Side-chain swaps in a minibinder for a pyrophosphokinase

Our target was 2-amino-4-hydroxy-6-hydroxymethyldihydropteridine pyrophosphokinase from a Nitrospinota bacterium.

Target sequence: MSEESRIFVSLGANLDEPAAQLKEAVKRLKKVPGLHFHGISSFYLTEPVGPVEQPQFFNAVAEWRTRLSPMEILASILQVEEEMGRKRTVRWGPRRIDIDLLLYAGRTIESPGLRVPHPSMHERRFVLEPLAELAPEMIHPPIGKTAAQLLSELPVGGPWIKRLDEQWT

Starting binder: DEEFDELFEAMRGNPHLRRIVVRKLMSALRRLRRGGNDDPEAIDSEFLKALREVLREIRRQEREKKQ

Co-folded model of the target and the binder:
Amino acid sequence: MSEESRIFVSLGANLDEPAAQLKEAVKRLKKVPGLHFHGISSFYLTEPVGPVEQPQFFNAVAEWRTRLSPMEILASILQVEEEMGRKRTVRWGPRRIDIDLLLYAGRTIESPGLRVPHPSMHERRFVLEPLAELAPEMIHPPIGKTAAQLLSELPVGGPWIKRLDEQWT
Amino acid sequence: DEEFDELFEAMRGNPHLRRIVVRKLMSALRRLRRGGNDDPEAIDSEFLKALREVLREIRRQEREKKQ
């Protein structure tokens, strides 16, 4: 009997009631056959990263158990993002939700459209804070450090982050 | 594969292309579920096939534009 893999998915939104968008994304992901919810971090309010000025983000990390292949997970993620984008009033507007596969058990994956561990996760406080809350012991396979270690090694003075009391239910 | 990476990069700026790719991947997933195939390599092969079909269609459209 094959074991399920432990996987982690990041969620981010900064448009149209971000907490509600994250809740909707989790709801849709729970309906994916073969993707079994295990736990989720707090909501985090985070400063946007990048050259374009944007509203503040809500971020979270969710843990799942699955026998789905990495490509099946990618297809499902893209479908959820597409479905949530179709509810926008602007046909060509920005997406309301960003969903990324961060870790797939202890595997390193280089498949079309999919890099695992996510190439930038080890540098992103908005990923590492929620991940370390949820699974501080989880190893980043190529680097060989835990989520907690990676978080503690982030440079001082980066973008701010705040853990929120917002409830998932 | 570099051409698949270019496809996924192009999707970021092209919602129409993204929709095409998503439809093809979901069609591949439906075929796998009907067949009950759990082999990870067979699953990945179906998704790669779907992505190649998208690439061929894009290249065909580009050739038609140049004519």

All the structures and binding effects that follow came from computer prediction, not from laboratory measurement.

1. Given p.Leu25His, the first candidate was expected to bind far more weakly than the running best, then the starting design. Leu25, in the binder's second helix, had only grazed the target's Ala75 and Leu78, yet with histidine there was no reliable bound arrangement. A polar ring may have fitted poorly where leucine supported the binder's own packing.

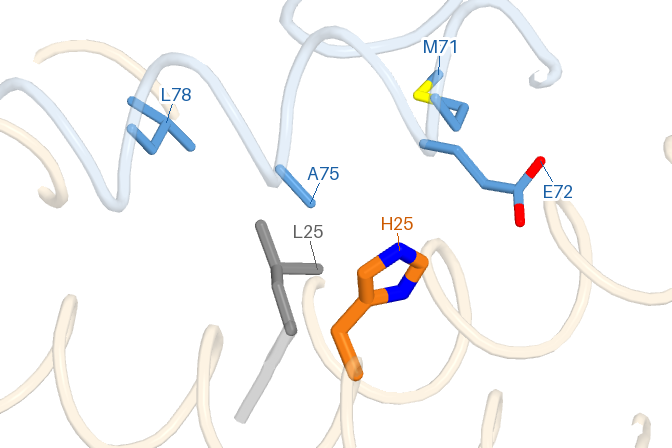
The p.Leu25His swap near target Met71, Glu72, Ala75 and Leu78, with the old side chain gray, the new one orange and target residues blue. Here and below, any dashes link polar atoms that lie close in one sampled model; a bond that most other predictions lack is treated as absent in the text.

2. Honestly, p.Met26Arg looked like a big step backward in predicted binding. Next door on the same helix, Met26 had rested against the target's Ala75 and Gln79. Arginine left the docking uncertain, perhaps because it brought a charge to a spot suited to a greasy chain.

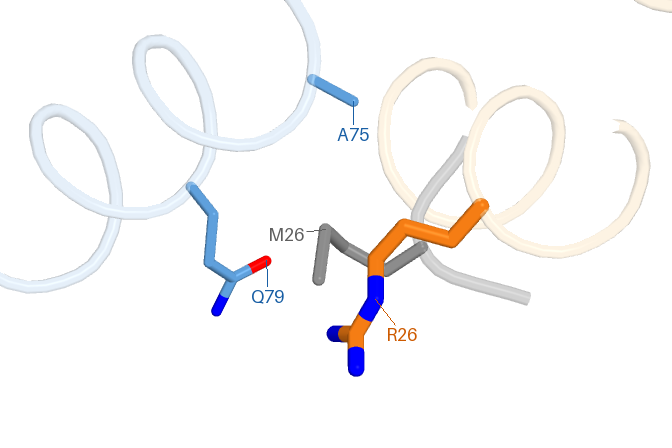
The p.Met26Arg swap beside target Ala75 and Gln79.

3. Next to flag was p.Leu29Asn, predicted to be probably indistinguishable from the running best. Leu29, one turn further along, had leaned on the target's Glu72, whereas asparagine just brushed Glu72 and Ser76. Leucine's contact had apparently contributed little.

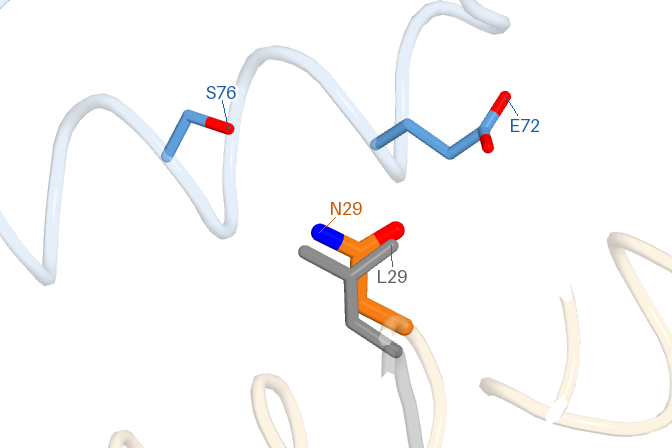
The p.Leu29Asn swap beside target Glu72 and Ser76.

4. With p.Arg18Gly, binding was expected to fall far short of the running best. Early in the second helix, Arg18 had hydrogen-bonded to the backbone of the target's Leu78, packed against Glu81 and formed salt bridges with Glu81 and Glu82, despite the like-charged Arg95 nearby. Glycine kept none of this, suggesting that we had lost an anchor.

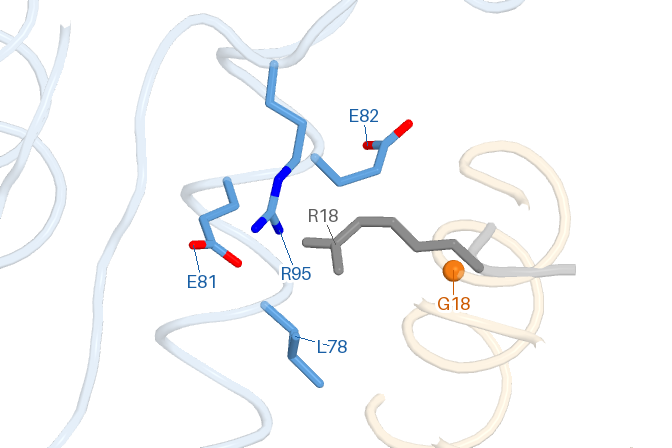
The p.Arg18Gly swap near target Leu78, Glu81, Glu82 and Arg95.

5. Frankly, p.Phe47Lys looked like a major setback in modelled affinity. From the binder's third helix, Phe47 had covered the target's Met71, Glu72 and Ala75. Lysine gave no dependable complex, so a possible charge pair with Glu72 seemed no substitute for a broad nonpolar ring.

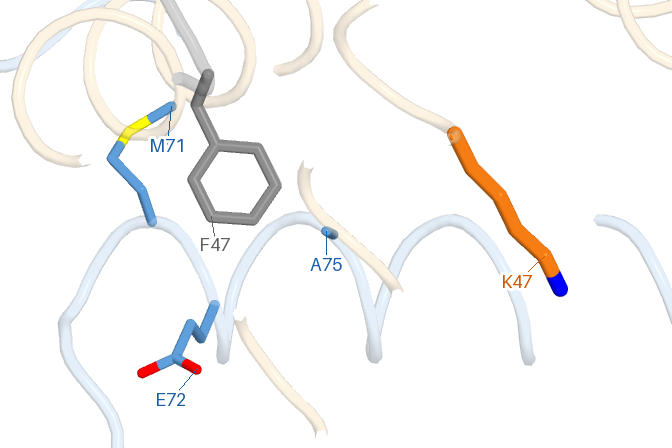
The p.Phe47Lys variant laid onto the earlier design's pose, beside target Met71, Glu72 and Ala75.

6. Then came p.Leu48Trp, probably looser than the running best by the prediction. The neighboring Leu48 had sat against Pro112 in a target loop. Tryptophan kept that contact and added Ser111, while the binder's Asp5 also reached Pro112. These gains did not explain the decline, though the large ring may have fitted awkwardly.

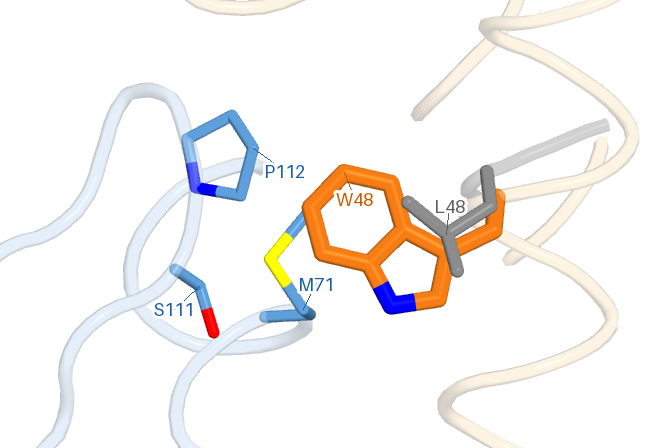
The p.Leu48Trp swap near target Met71, Ser111 and Pro112.

7. Given p.Met26His, the candidate was expected to trail the running best in binding. Where methionine had packed against the target's Ala75 and Gln79, histidine hardly reached them. The penalty was milder than with arginine, but both results suggested a preference for a flexible, nonpolar side chain.

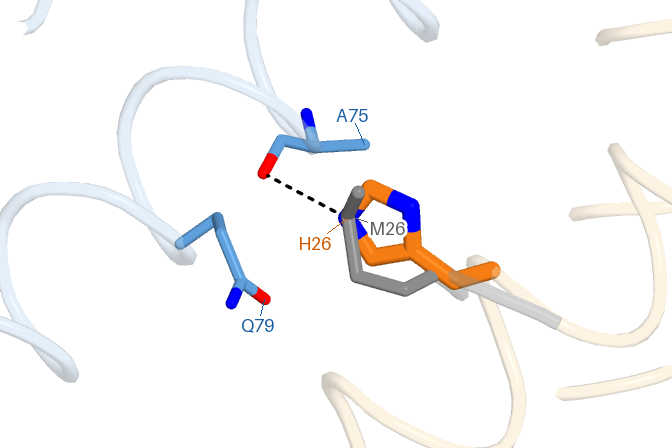
The p.Met26His swap beside target Ala75 and Gln79.

8. To be honest, p.Ile43Phe looked like a large loss in predicted binding. Ile43, in the third helix, had lain against the target's Glu72, and with phenylalanine the binder found no convincing placement. Both residues are hydrophobic, so size or shape was the likelier problem.

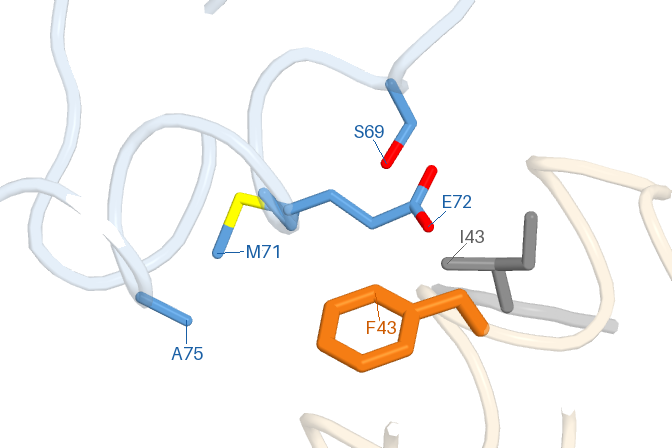
The p.Ile43Phe swap near target Ser69, Met71, Glu72 and Ala75.

9. Next we flagged p.Pro15Leu, computed to be probably much looser than the running best. Neither residue held a lasting target contact from this spot near the start of the second helix. The binder's Arg18, however, lost its salt bridge to the target's Glu82, hinting at an indirect disturbance.

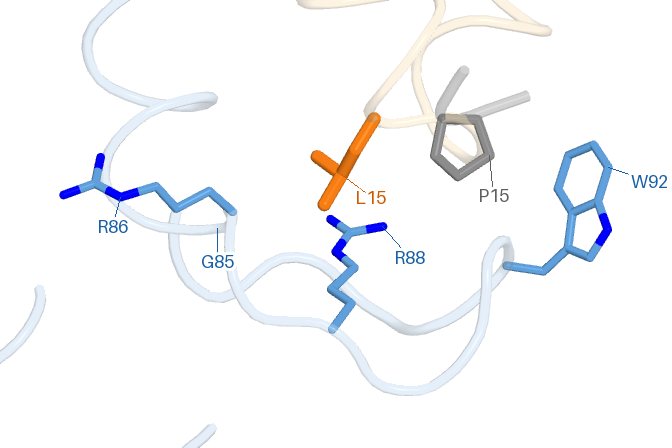
The p.Pro15Leu swap near target Gly85, Arg86, Arg88 and Trp92.

10. With p.Val22Ile, the candidate was expected to bind far less well than the running best. Val22, in the second helix, had nestled against the target's Leu78 and Gln79. Isoleucine is only one carbon larger, yet the binding pose became doubtful, which suggested very little spare room.

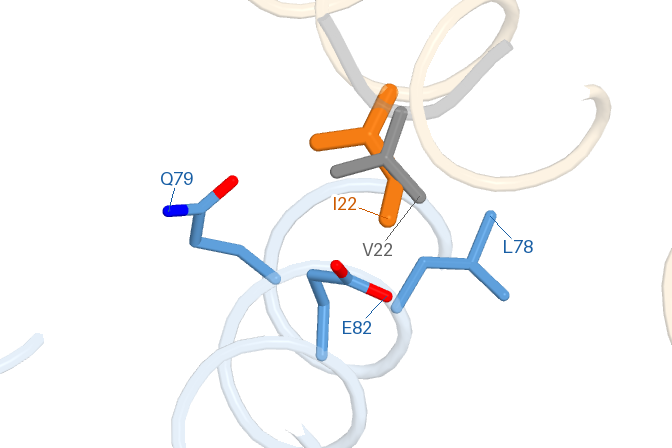
The p.Val22Ile swap near target Leu78, Gln79 and Glu82.

11. Honestly, p.Pro15Ser looked like a wash for predicted binding. Serine, like proline, made no persistent contact with the target. Proline was therefore not essential, and serine perhaps avoided trouble by being smaller and more polar than leucine.

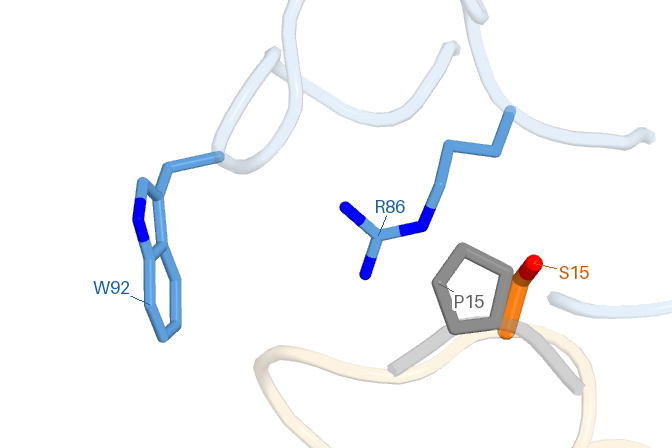
The p.Pro15Ser swap near target Arg86 and Trp92.

12. Next to flag was p.Leu51Asp, modelled as probably much looser than the running best. Leu51, in the third helix, had pressed on the target's Pro112, and aspartate yielded no trustworthy complex. Burying a carboxylate against that nonpolar ring would likely have been costly.

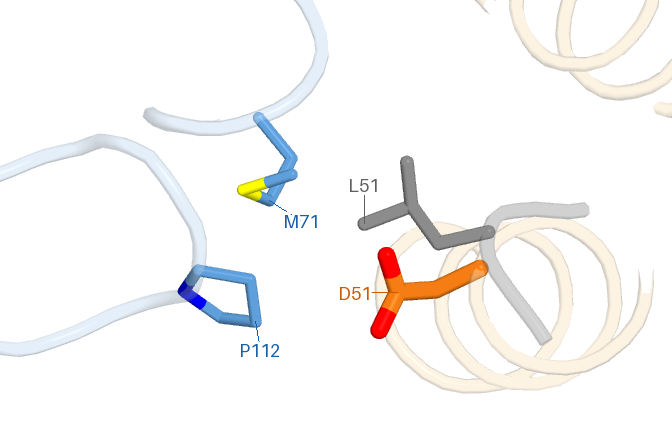
The p.Leu51Asp variant laid onto the earlier design's pose, near target Met71 and Pro112.

13. Given p.Leu29Phe, the candidate was expected to surpass the running best in binding. Phenylalanine retained leucine's contact with the target's Glu72 and extended to Leu68 in a loop. Since asparagine had changed little, this position seemed to tolerate a small residue but reward extra nonpolar reach. We carried Phe29 forward.

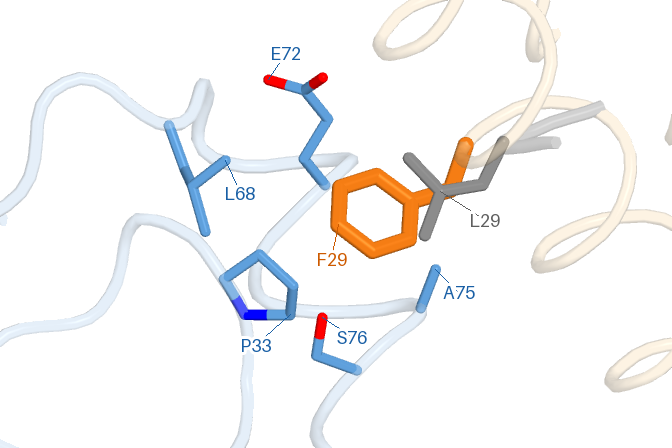
The p.Leu29Phe swap near target Leu68, Glu72, Ala75 and Ser76.

14. Frankly, p.Pro15Gly looked like a step backward in modelled binding. In the new running best, Pro15 had rested on the target's Trp92, whereas glycine only skimmed Glu82. The binder's Phe29 traded Leu68 for Met71 and Ala75, and its Phe47 traded Glu72 and Ala75 for Leu74. Because serine had been tolerated earlier, glycine's backbone flexibility was a plausible cause.

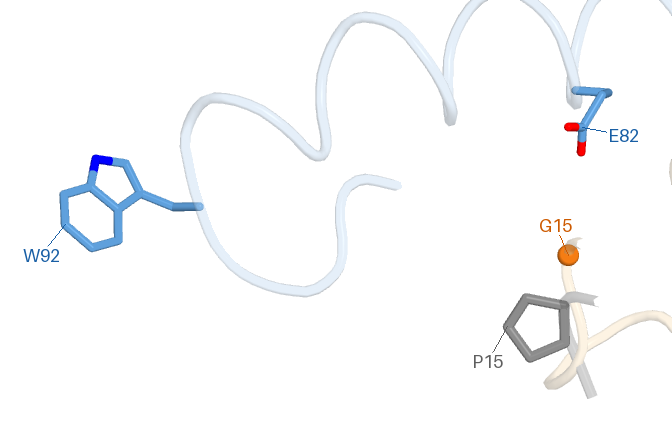
The p.Pro15Gly swap near target Glu82 and Trp92.

15. Then came p.Pro40Glu, probably tighter than the running best by the prediction. Pro40, near the start of the third helix, had made no stable target contact, but glutamate formed a salt bridge with the target's Arg107. The binder's Ile43 also picked up Glu72, while Met11 left Leu78 and Leu25 left Ala75. The new charge pair likely drove the gain, and Glu40 joined Phe29 in the running best.

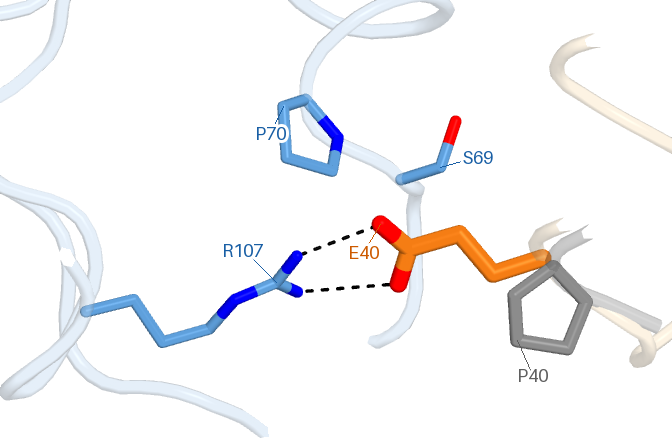
The p.Pro40Glu swap near target Ser69, Pro70 and Arg107.

16. With p.Arg33Tyr, binding was expected to fall well below the running best. Arg33, late in the second helix, had lain against the target's Leu68, and tyrosine left the pose unresolved. That contact alone did not explain the drop, though a stiff ring may have lacked room beside the binder's Phe29.

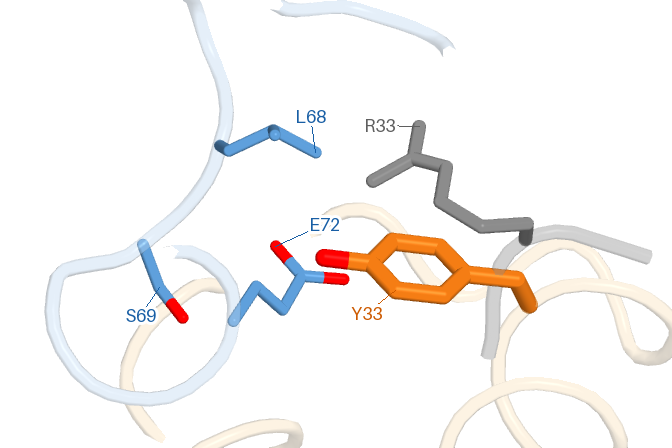
The p.Arg33Tyr variant laid onto the earlier design's pose, near target Leu68, Ser69 and Glu72.

17. Honestly, p.Arg18Glu looked like a severe setback in predicted affinity. Arginine had still been bonding to the target's Leu78 backbone and pairing with Glu81 and Glu82. Glutamate gave no credible docking, presumably because acid now faced acids. As with glycine, removing the positive charge near the target's Arg95 seemed no compensation.

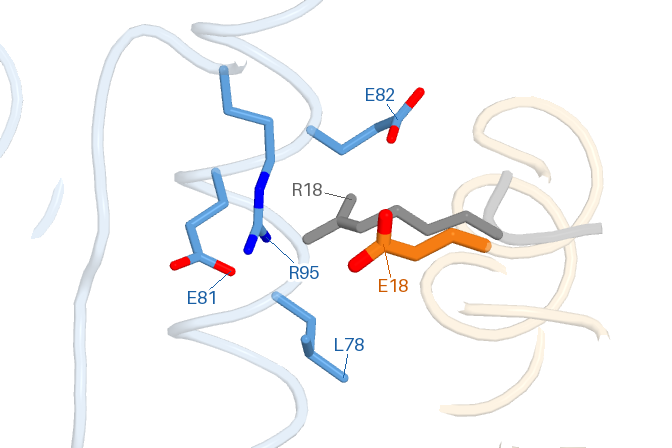
The p.Arg18Glu variant laid onto the earlier design's pose, near target Leu78, Glu81, Glu82 and Arg95.

18. Next we flagged p.Lys66Asn, computed to bind about as well as the running best. At the far end of the third helix, neither lysine nor asparagine engaged the target, which probably explained the indifference. We kept Lys66.

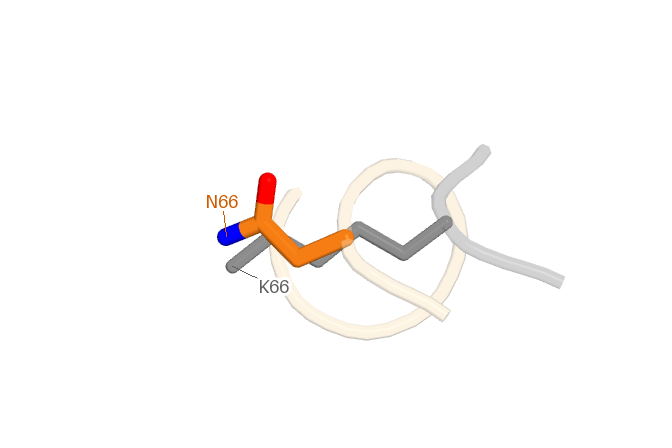
The p.Lys66Asn swap, with no target residue close enough to be drawn.

19. Given p.Phe4Leu, the candidate was expected to roughly equal the running best in binding. From the first helix, leucine packed against the target's Pro112 as phenylalanine had, although the binder's Leu51 lost touch with that proline. Either hydrophobic side chain seemed adequate, and Phe4 stayed.

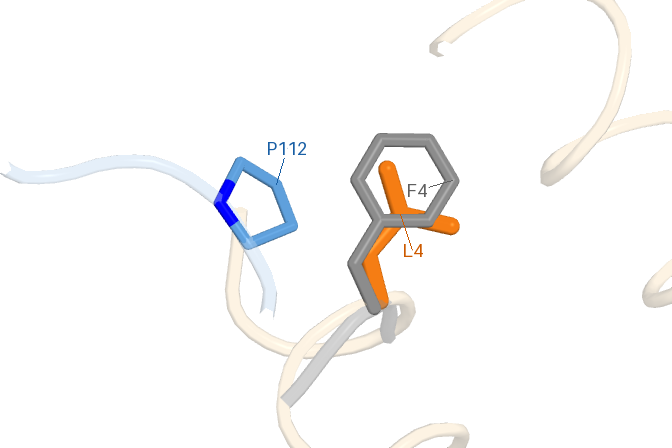
The p.Phe4Leu swap beside target Pro112.

The overall best was candidate 15, carrying p.Leu29Phe and p.Pro40Glu. It had a confidently modelled interface and was predicted to bind far better than the starting design.

Final binder: DEEFDELFEAMRGNPHLRRIVVRKLMSAFRRLRRGGNDDEEAIDSEFLKALREVLREIRRQEREKKQ

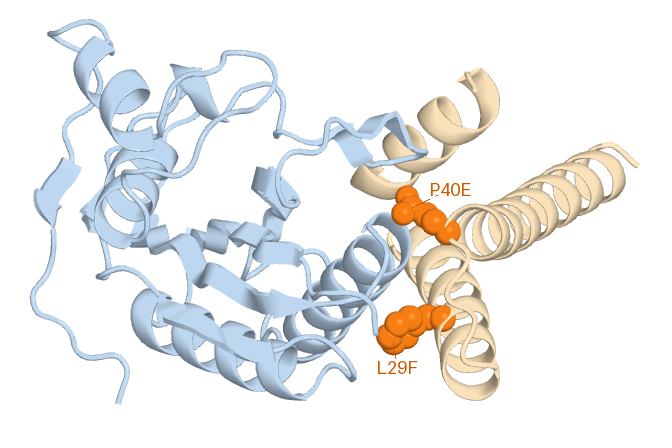
The whole final complex, with the target pale blue, the binder pale orange and the side chains that differ from the start as orange spheres.

So what did this target want? Along its helix from Met71 to Gln79, the predictions favored closely fitted nonpolar side chains on the binder: compact Val22 and Ile43, flexible Met26 and aromatic Phe47, with Phe29 reaching to the target's Leu68. Around the target's Pro112, the favored design offered a hydrophobic cluster of Phe4, Phe8, Leu48 and Leu51, although position 8 was never varied and leucine also served at 4. Charge was favored where it met a partner, with the binder's Arg18 at the target's Glu81 and Glu82, and its Glu40 at the target's Arg107.

The predictions argued against polar or charged replacements at binder positions 25, 26, 47 and 51, extra bulk at 22, 43 and 48, tyrosine at 33, leucine or glycine at 15, and above all against giving up well-paired side chains such as Arg18.